Student: The target is a bacterial DUF4325 domain-containing protein: MHIRFSTLGKHLSTRRDGAVMREKIARGIEEKQWIELDFDGVEVISNSFADECFAKLMFDYDLPTVKSSTTFKNASPFIKAVIANSFKERLHTMHMA

The starting minibinder has 63 residues: MKEEEVKKLLKIYTRLAKEAFKKGSFAYMLAVNRFLDLVEDVEPEIREKYESKYVKKLKEIEQ

Backbone model:
């Protein structure tokens, strides 16, 4: 499965779009597919998008499952940092609960 | 939020991003994302316009 985030535009900045793409990723995980997350053409990603799309996968799947099912393609250091921080922040919140 | 408020936020957060860039990549990431989060619920046309302007400023900072 190959997911091109640039189909949403150059700026990944809304929870609405994040939720749509999370559902696609979740479907790929349920179908045991290898998922390529392609950020070619994406300039920025917001905290809200990253949390909604990526970190919230942990509500249904553990982090090792998410990591083993996905790979990031063409993600800038900025994009990688925002995504990594979103997982870190969500794990911290879940741990405190 | 009205467009005039977004325009003012663009100026403020461009300055903050410049300052944060000097401090390091984590500070920069946090500063950049404050503007993106603030304008998330603005009318889509205005949001896209000012996100594009902001990204242009970020590219200038990073050069």
């Amino acid at each position: 499965m190959h997911i091109r985030f640039s189909t949403l535009g150059k700026h990944l900045s809304t929870r609405r779009d994040g939720a749509v793409m999370r559902e696609k990723i979740a479907r790929g995980i349920e179908e045991k597919q290898w998922i390529e997350l392609d950020f070619d053409g994406v300039e920025v990603i917001s905290n809200s998008f990253a949390d909604e799309c990526f970190a919230k996968l942990m509500f249904d799947y553990d982090l090792p499952t998410v990591k083993s099912s996905t790979t990031f393609k063409n993600a800038s250091p900025f994009i990688k940092a925002v995504i990594a921080n979103s997982f870190k922040e969500r794990l911290h919140t879940m741990h405190m609960a | 939020m009205k467009e005039e408020e977004v325009k003012k936020l663009l100026k403020i957060y461009t300055r903050l991003a410049k300052e944060a860039f000097k401090k390091g990549s984590f500070a920069y990431m946090l500063a950049v994302n404050r503007f993106l989060d603030l304008v998330e619920d603005v009318e889509p046309e205005i949001r896209e316009k000012y996100e594009s302007k902001y990204v242009k400023k970020l590219k200038e900072i990073e050069q």

Where do they meet?

Tutor: Binder helix 2 lies against target helix residues F78, A81, V82 and N85, the target's V44–S48 stretch, and its T14 and R15. Binder helix 3 reaches target loop residues H11, S13, T14, E43 and V44. The structures are modeled, so every effect on binding is a prediction, not a measurement.

Student: What do E4→R and D37→E do?

Tutor: Computed binding goes up, and this candidate becomes the current lead. Position 4, in helix 1, makes no stable target contact either way. D37 hydrogen-bonds to target N47 and S48, while the longer E37 keeps only N47. Binder N33 gains a bond to target N47, but other contacts with target V44 and H11 disappear, leaving the improvement without a clear explanation.

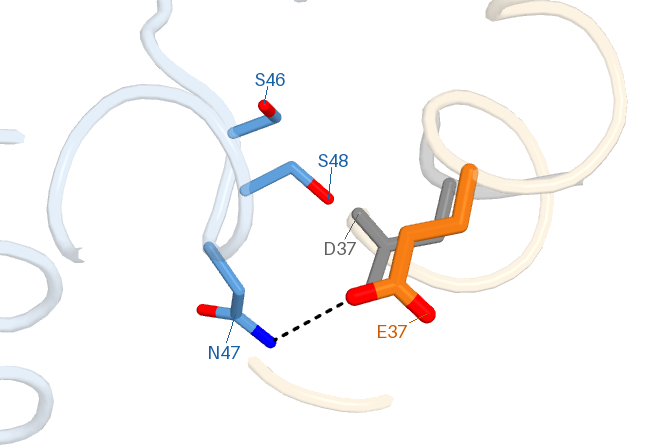
D37→E beside target S46, N47 and S48, with the old side chain gray, the new one orange and target residues blue. In every panel, a dashed line is a polar contact in that particular model; the text counts only contacts that most of the models share.

Student: What about N33→M, L36→F and E40→I?

Tutor: Computed binding goes down sharply. N33 and E40 hydrogen-bond to target N47, S48 and the R15 backbone, and L36 rests on target S46. The variant has no reliable placement, perhaps because hydrophobic side chains cannot replace those bonds.

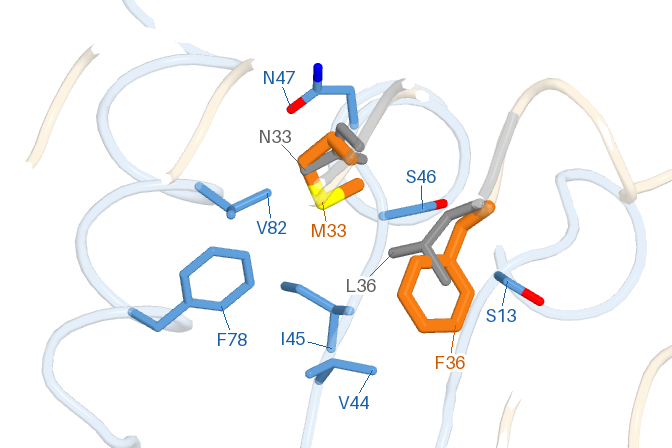
N33→M and L36→F overlaid on the earlier pose, near target V44, S46 and N47.

Student: And M29→R alone?

Tutor: It is predicted to be severely damaging here. M29 nestles against target F78, A81, V82 and N85, whereas arginine leaves the binder's position uncertain. A charge beside this largely hydrophobic patch may cost more than this particular interface can absorb.

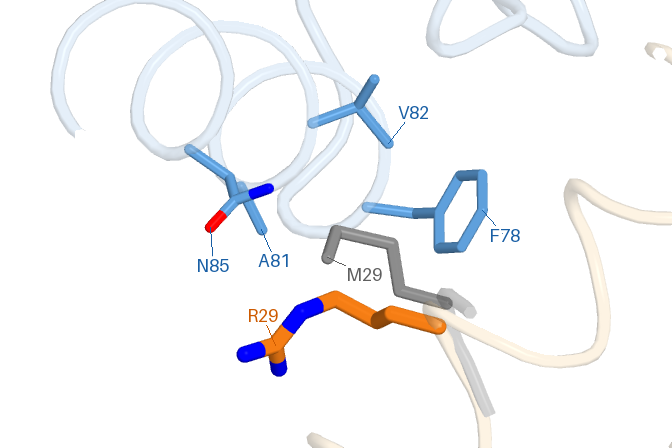
M29→R with target F78, A81, V82 and N85.

Student: How do N33→S and R47→Y fare?

Tutor: Computed binding goes down steeply, with no dependable bound arrangement. Binder R47 only grazes target S13 and T14, while N33 bonds to both backbone and side chain of target N47. Serine may be too short for that, though neither substitution is isolated.

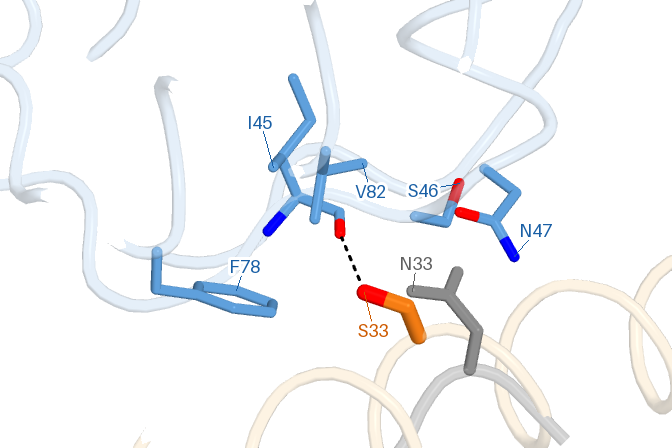
N33→S near target I45, S46 and N47.

Student: What happens with E51→I in helix 3?

Tutor: It is predicted to be highly advantageous and joins the current lead. Isoleucine gives up glutamate's hydrogen bond to target S13 but still lies against target H11, whose ring may prefer a nonpolar neighbor. Binder L36 also regains target V44, and E37 shifts from the side chain of target N47 to the backbone there and at S48.

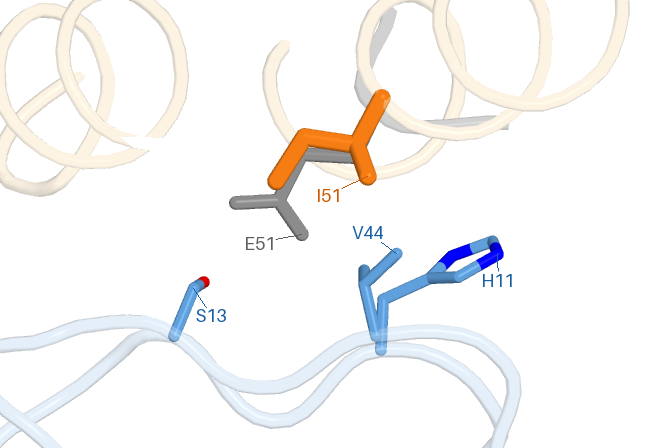
E51→I with target H11, S13 and V44.

Student: And V32→F with E48→K?

Tutor: The pair is predicted to be very damaging. V32 touches target F78, but the bulkier F32 meets target V44 instead. Binder E48 packs against and hydrogen-bonds to target H11 in the current lead, while lysine holds no lasting contact. Either change could be responsible.

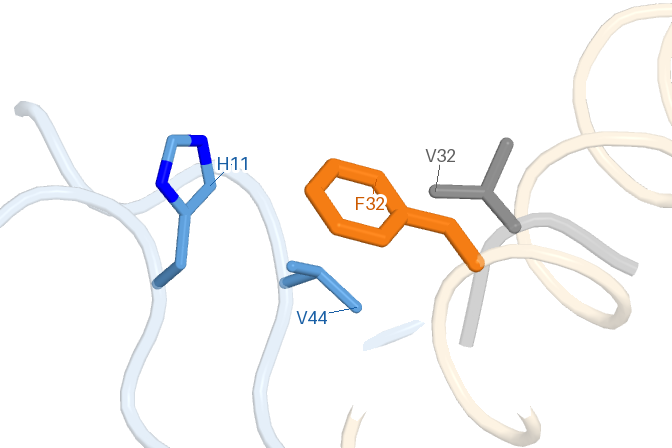
V32→F near target H11 and V44, with the old binder overlaid on the new pose.

Student: What about Y54→F and E60→K?

Tutor: They are predicted to be tolerated, without displacing the current lead. Neither helix 3 position engages the target before or after, and contact shifts along helix 2 bring no net benefit.

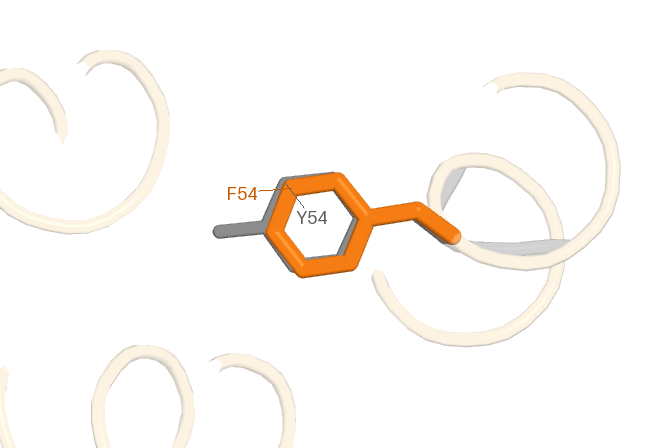
Y54→F, with no target residue close enough to draw.

Student: What follows from N33→L, E40→T and S52→Y?

Tutor: Computed binding goes down a long way. L33 packs against target S46, N47, F78 and V82, and Y52 makes fuller contact with target H11 than serine does. However, the hydrogen bonds of N33 and E40 vanish, and T40 merely brushes target S13. Extra packing apparently cannot compensate.

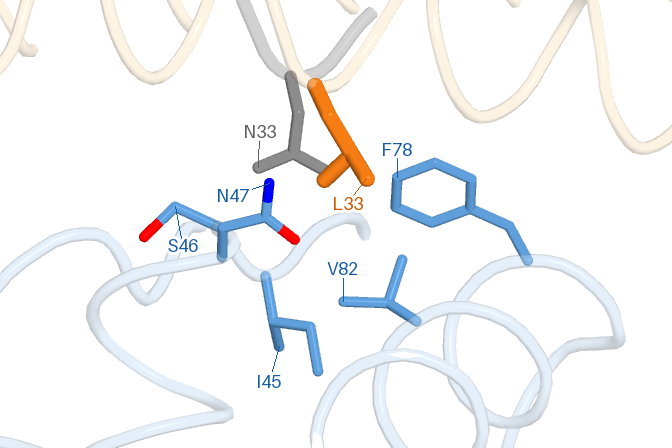
N33→L among target S46, N47, F78 and V82.

Student: And E37→K, I51→V and K59→E?

Tutor: This candidate is predicted to be damaging. V51 still touches target H11. But K37 loses glutamate's bonds to target N47 and S48 and sits near the positive target R15, while E59 faces target E43, previously K59's salt-bridge partner. Repulsion between like charges is a plausible cause.

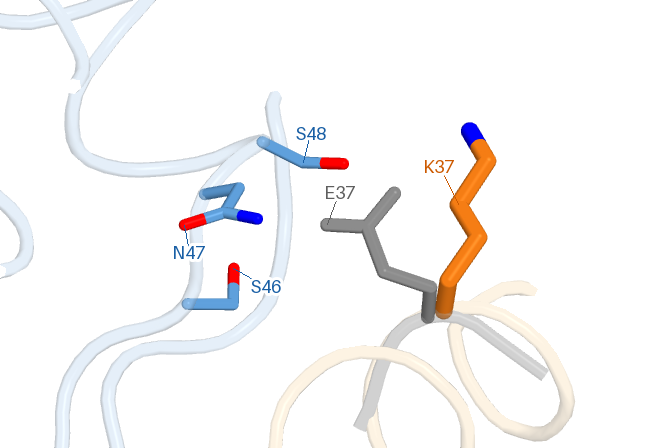
E37→K beside target S46, N47 and S48.

Student: What does M29→R do alongside S52→A?

Tutor: Computed binding is about unchanged, so the current lead stays. R29 keeps target F78 and trades V82 and N85 for A81, while position 52 still only skims target H11. Arginine may be affordable now because I51 supports the interface, although A52 could contribute.

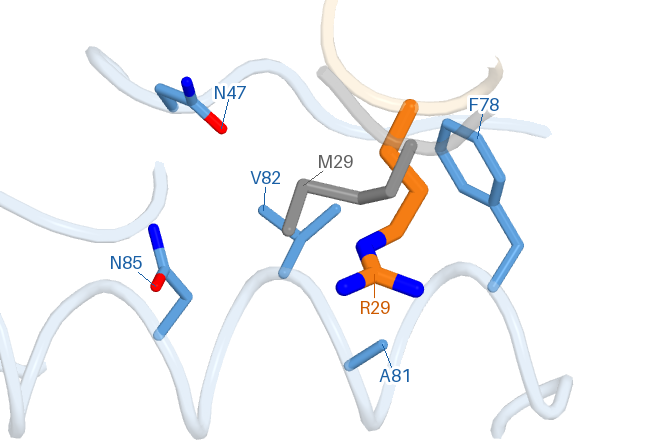
M29→R near target F78, A81, V82 and N85.

Student: How about K8→R, F26→V and S52→A?

Tutor: They are predicted to be tolerated, and are not carried forward. Position 8 has no stable target contact, V26 loses only a glancing touch on target N85, and position 52 stays marginal to target H11. All appear peripheral.

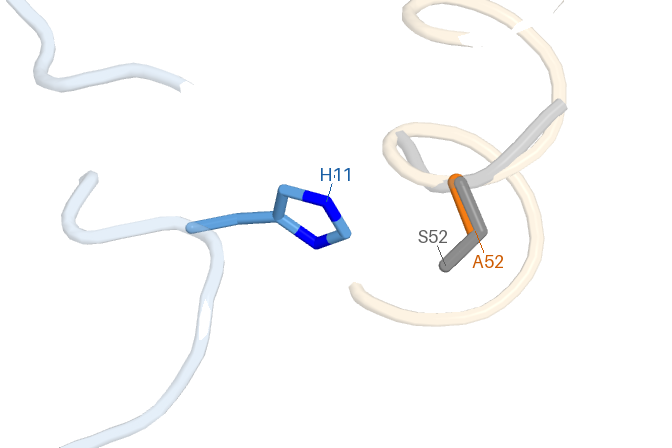
S52→A beside target H11.

Student: And M29→R with I51→H?

Tutor: Computed binding goes down sharply. M29's packing around target F78 and I51's on target H11 give way to a complex that cannot be modeled with confidence. This fits the idea that R29 needs I51's support, though histidine might be harmful by itself.

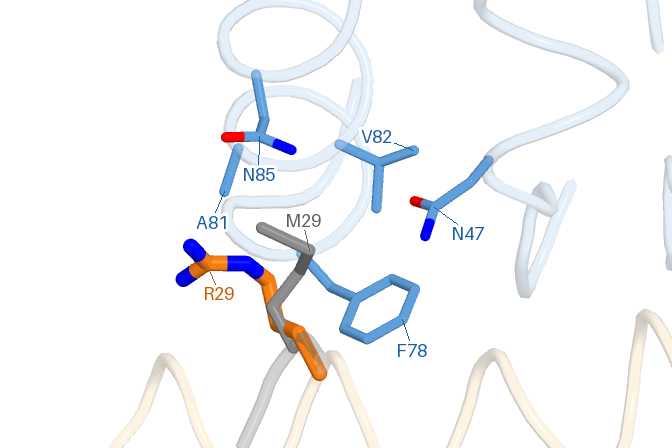
M29→R with target N47, F78, A81, V82 and N85.

Student: What does V55→H do?

Tutor: It is predicted to be strongly damaging. V55 sits against target E43 and V44, but histidine keeps only E43. The K59 salt bridge to target E43 and an N33 bond to target N47 also go. The larger, more polar ring probably fits this loop poorly.

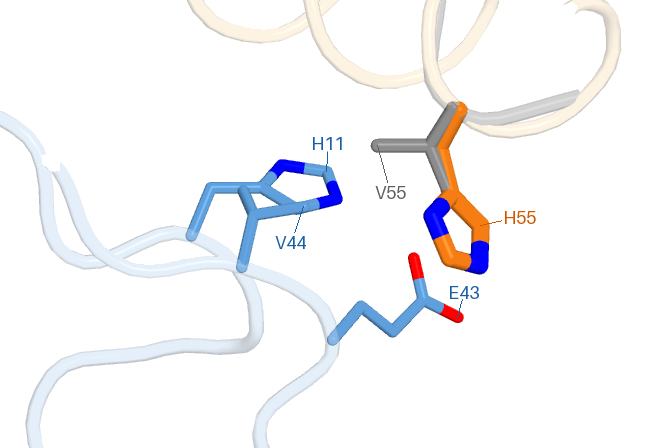
V55→H near target H11, E43 and V44.

Student: What about M29→R, N33→Q and Y54→F?

Tutor: Computed binding goes up, and all three enter the current lead. Q33 keeps an amide and reaches farther, bonding to the backbone of target I45 as well as N47. R29 lies against target F78, A81 and V82, losing N85, and F54 stays off the interface. Binder L36 loses target V44, and E37 its backbone bonds. Glutamine is a likely contributor, since the other substitutions appear in neutral candidates, but it is not tested alone.

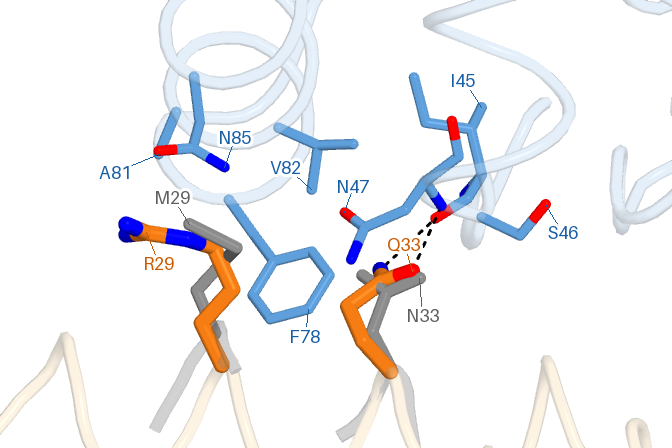
N33→Q and M29→R with target I45, N47, F78, A81 and V82.

Student: And L36→V with E37→Y?

Tutor: Computed binding goes down greatly. V36 still meets target S46, and position 37 has no stable contact before or after. The harm may be indirect: E40 loses target T14 and the R15 backbone, and V55 loses target V44, though binder R47 gains a bond to target S13.

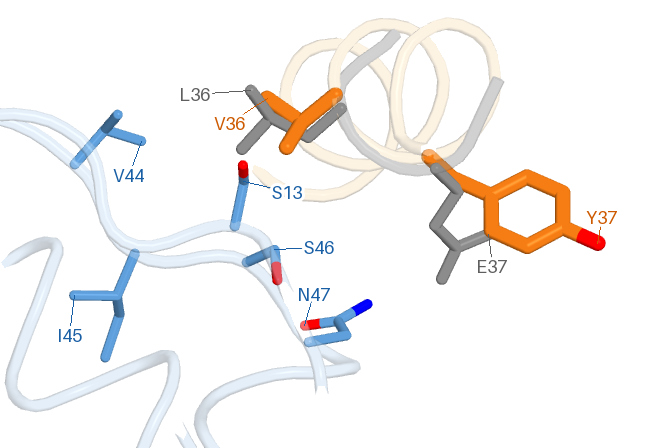
L36→V and E37→Y near target V44, S46 and N47.

Student: How do Q33→F, R47→S and K59→R fare?

Tutor: They are predicted to be severely damaging, and no trustworthy placement emerges. Phenylalanine cannot make Q33's bonds to the target backbone, which may explain it. Changes to binder R47's faint contacts or K59's salt bridge could also matter.

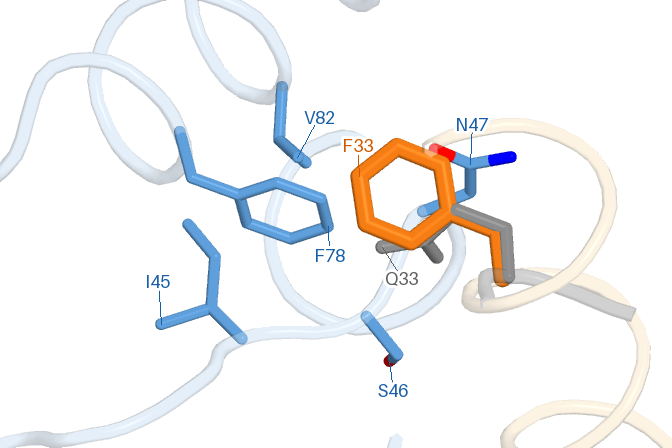
Q33→F overlaid on the earlier pose, near target I45, S46 and N47.

Student: Which candidate is best overall?

Tutor: The one carrying E4→R, M29→R, N33→Q, D37→E, E51→I and Y54→F. Its computed binding is far above the starting design's, and its interface is modeled with confidence: MKEREVKKLLKIYTRLAKEAFKKGSFAYRLAVQRFLELVEDVEPEIREKYISKFVKKLKEIEQ

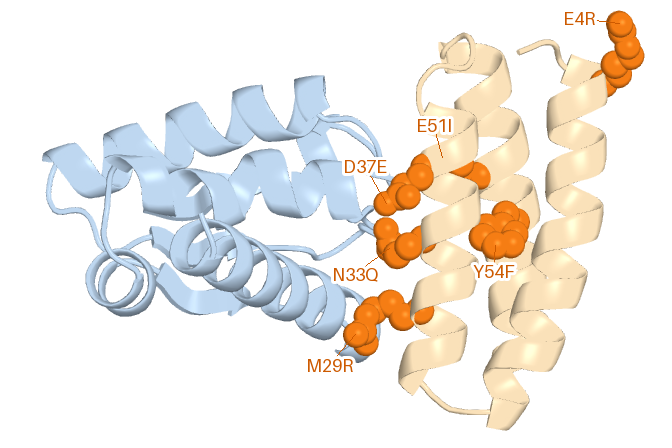
The whole final complex, with the target pale blue, the binder pale orange and side chains that differ from the start as orange spheres.

Student: So what does this target want from a binder?

Tutor: On binder helix 2, the predictions favor an amide at 33 to bond with the target's I45–N47 backbone, and glutamate at 40 for target R15 and S48. V32 and L36 supply packing on target F78 and S46. Position 29 covers the F78 patch with methionine or arginine, though arginine is accepted only in candidates with I51.

On helix 3, they favor isoleucine at 51 against target H11, the clearest single gain, with binder E48 alongside. They also favor a compact valine at 55 against target E43 and V44, and lysine at 59 to pair with that E43.

They disfavor histidine at 55. Judging from combined substitutions, they also argue against hydrophobic or shortened side chains at 33 and 40, extra bulk at 32, and reversed charges at 37, 48 and 59.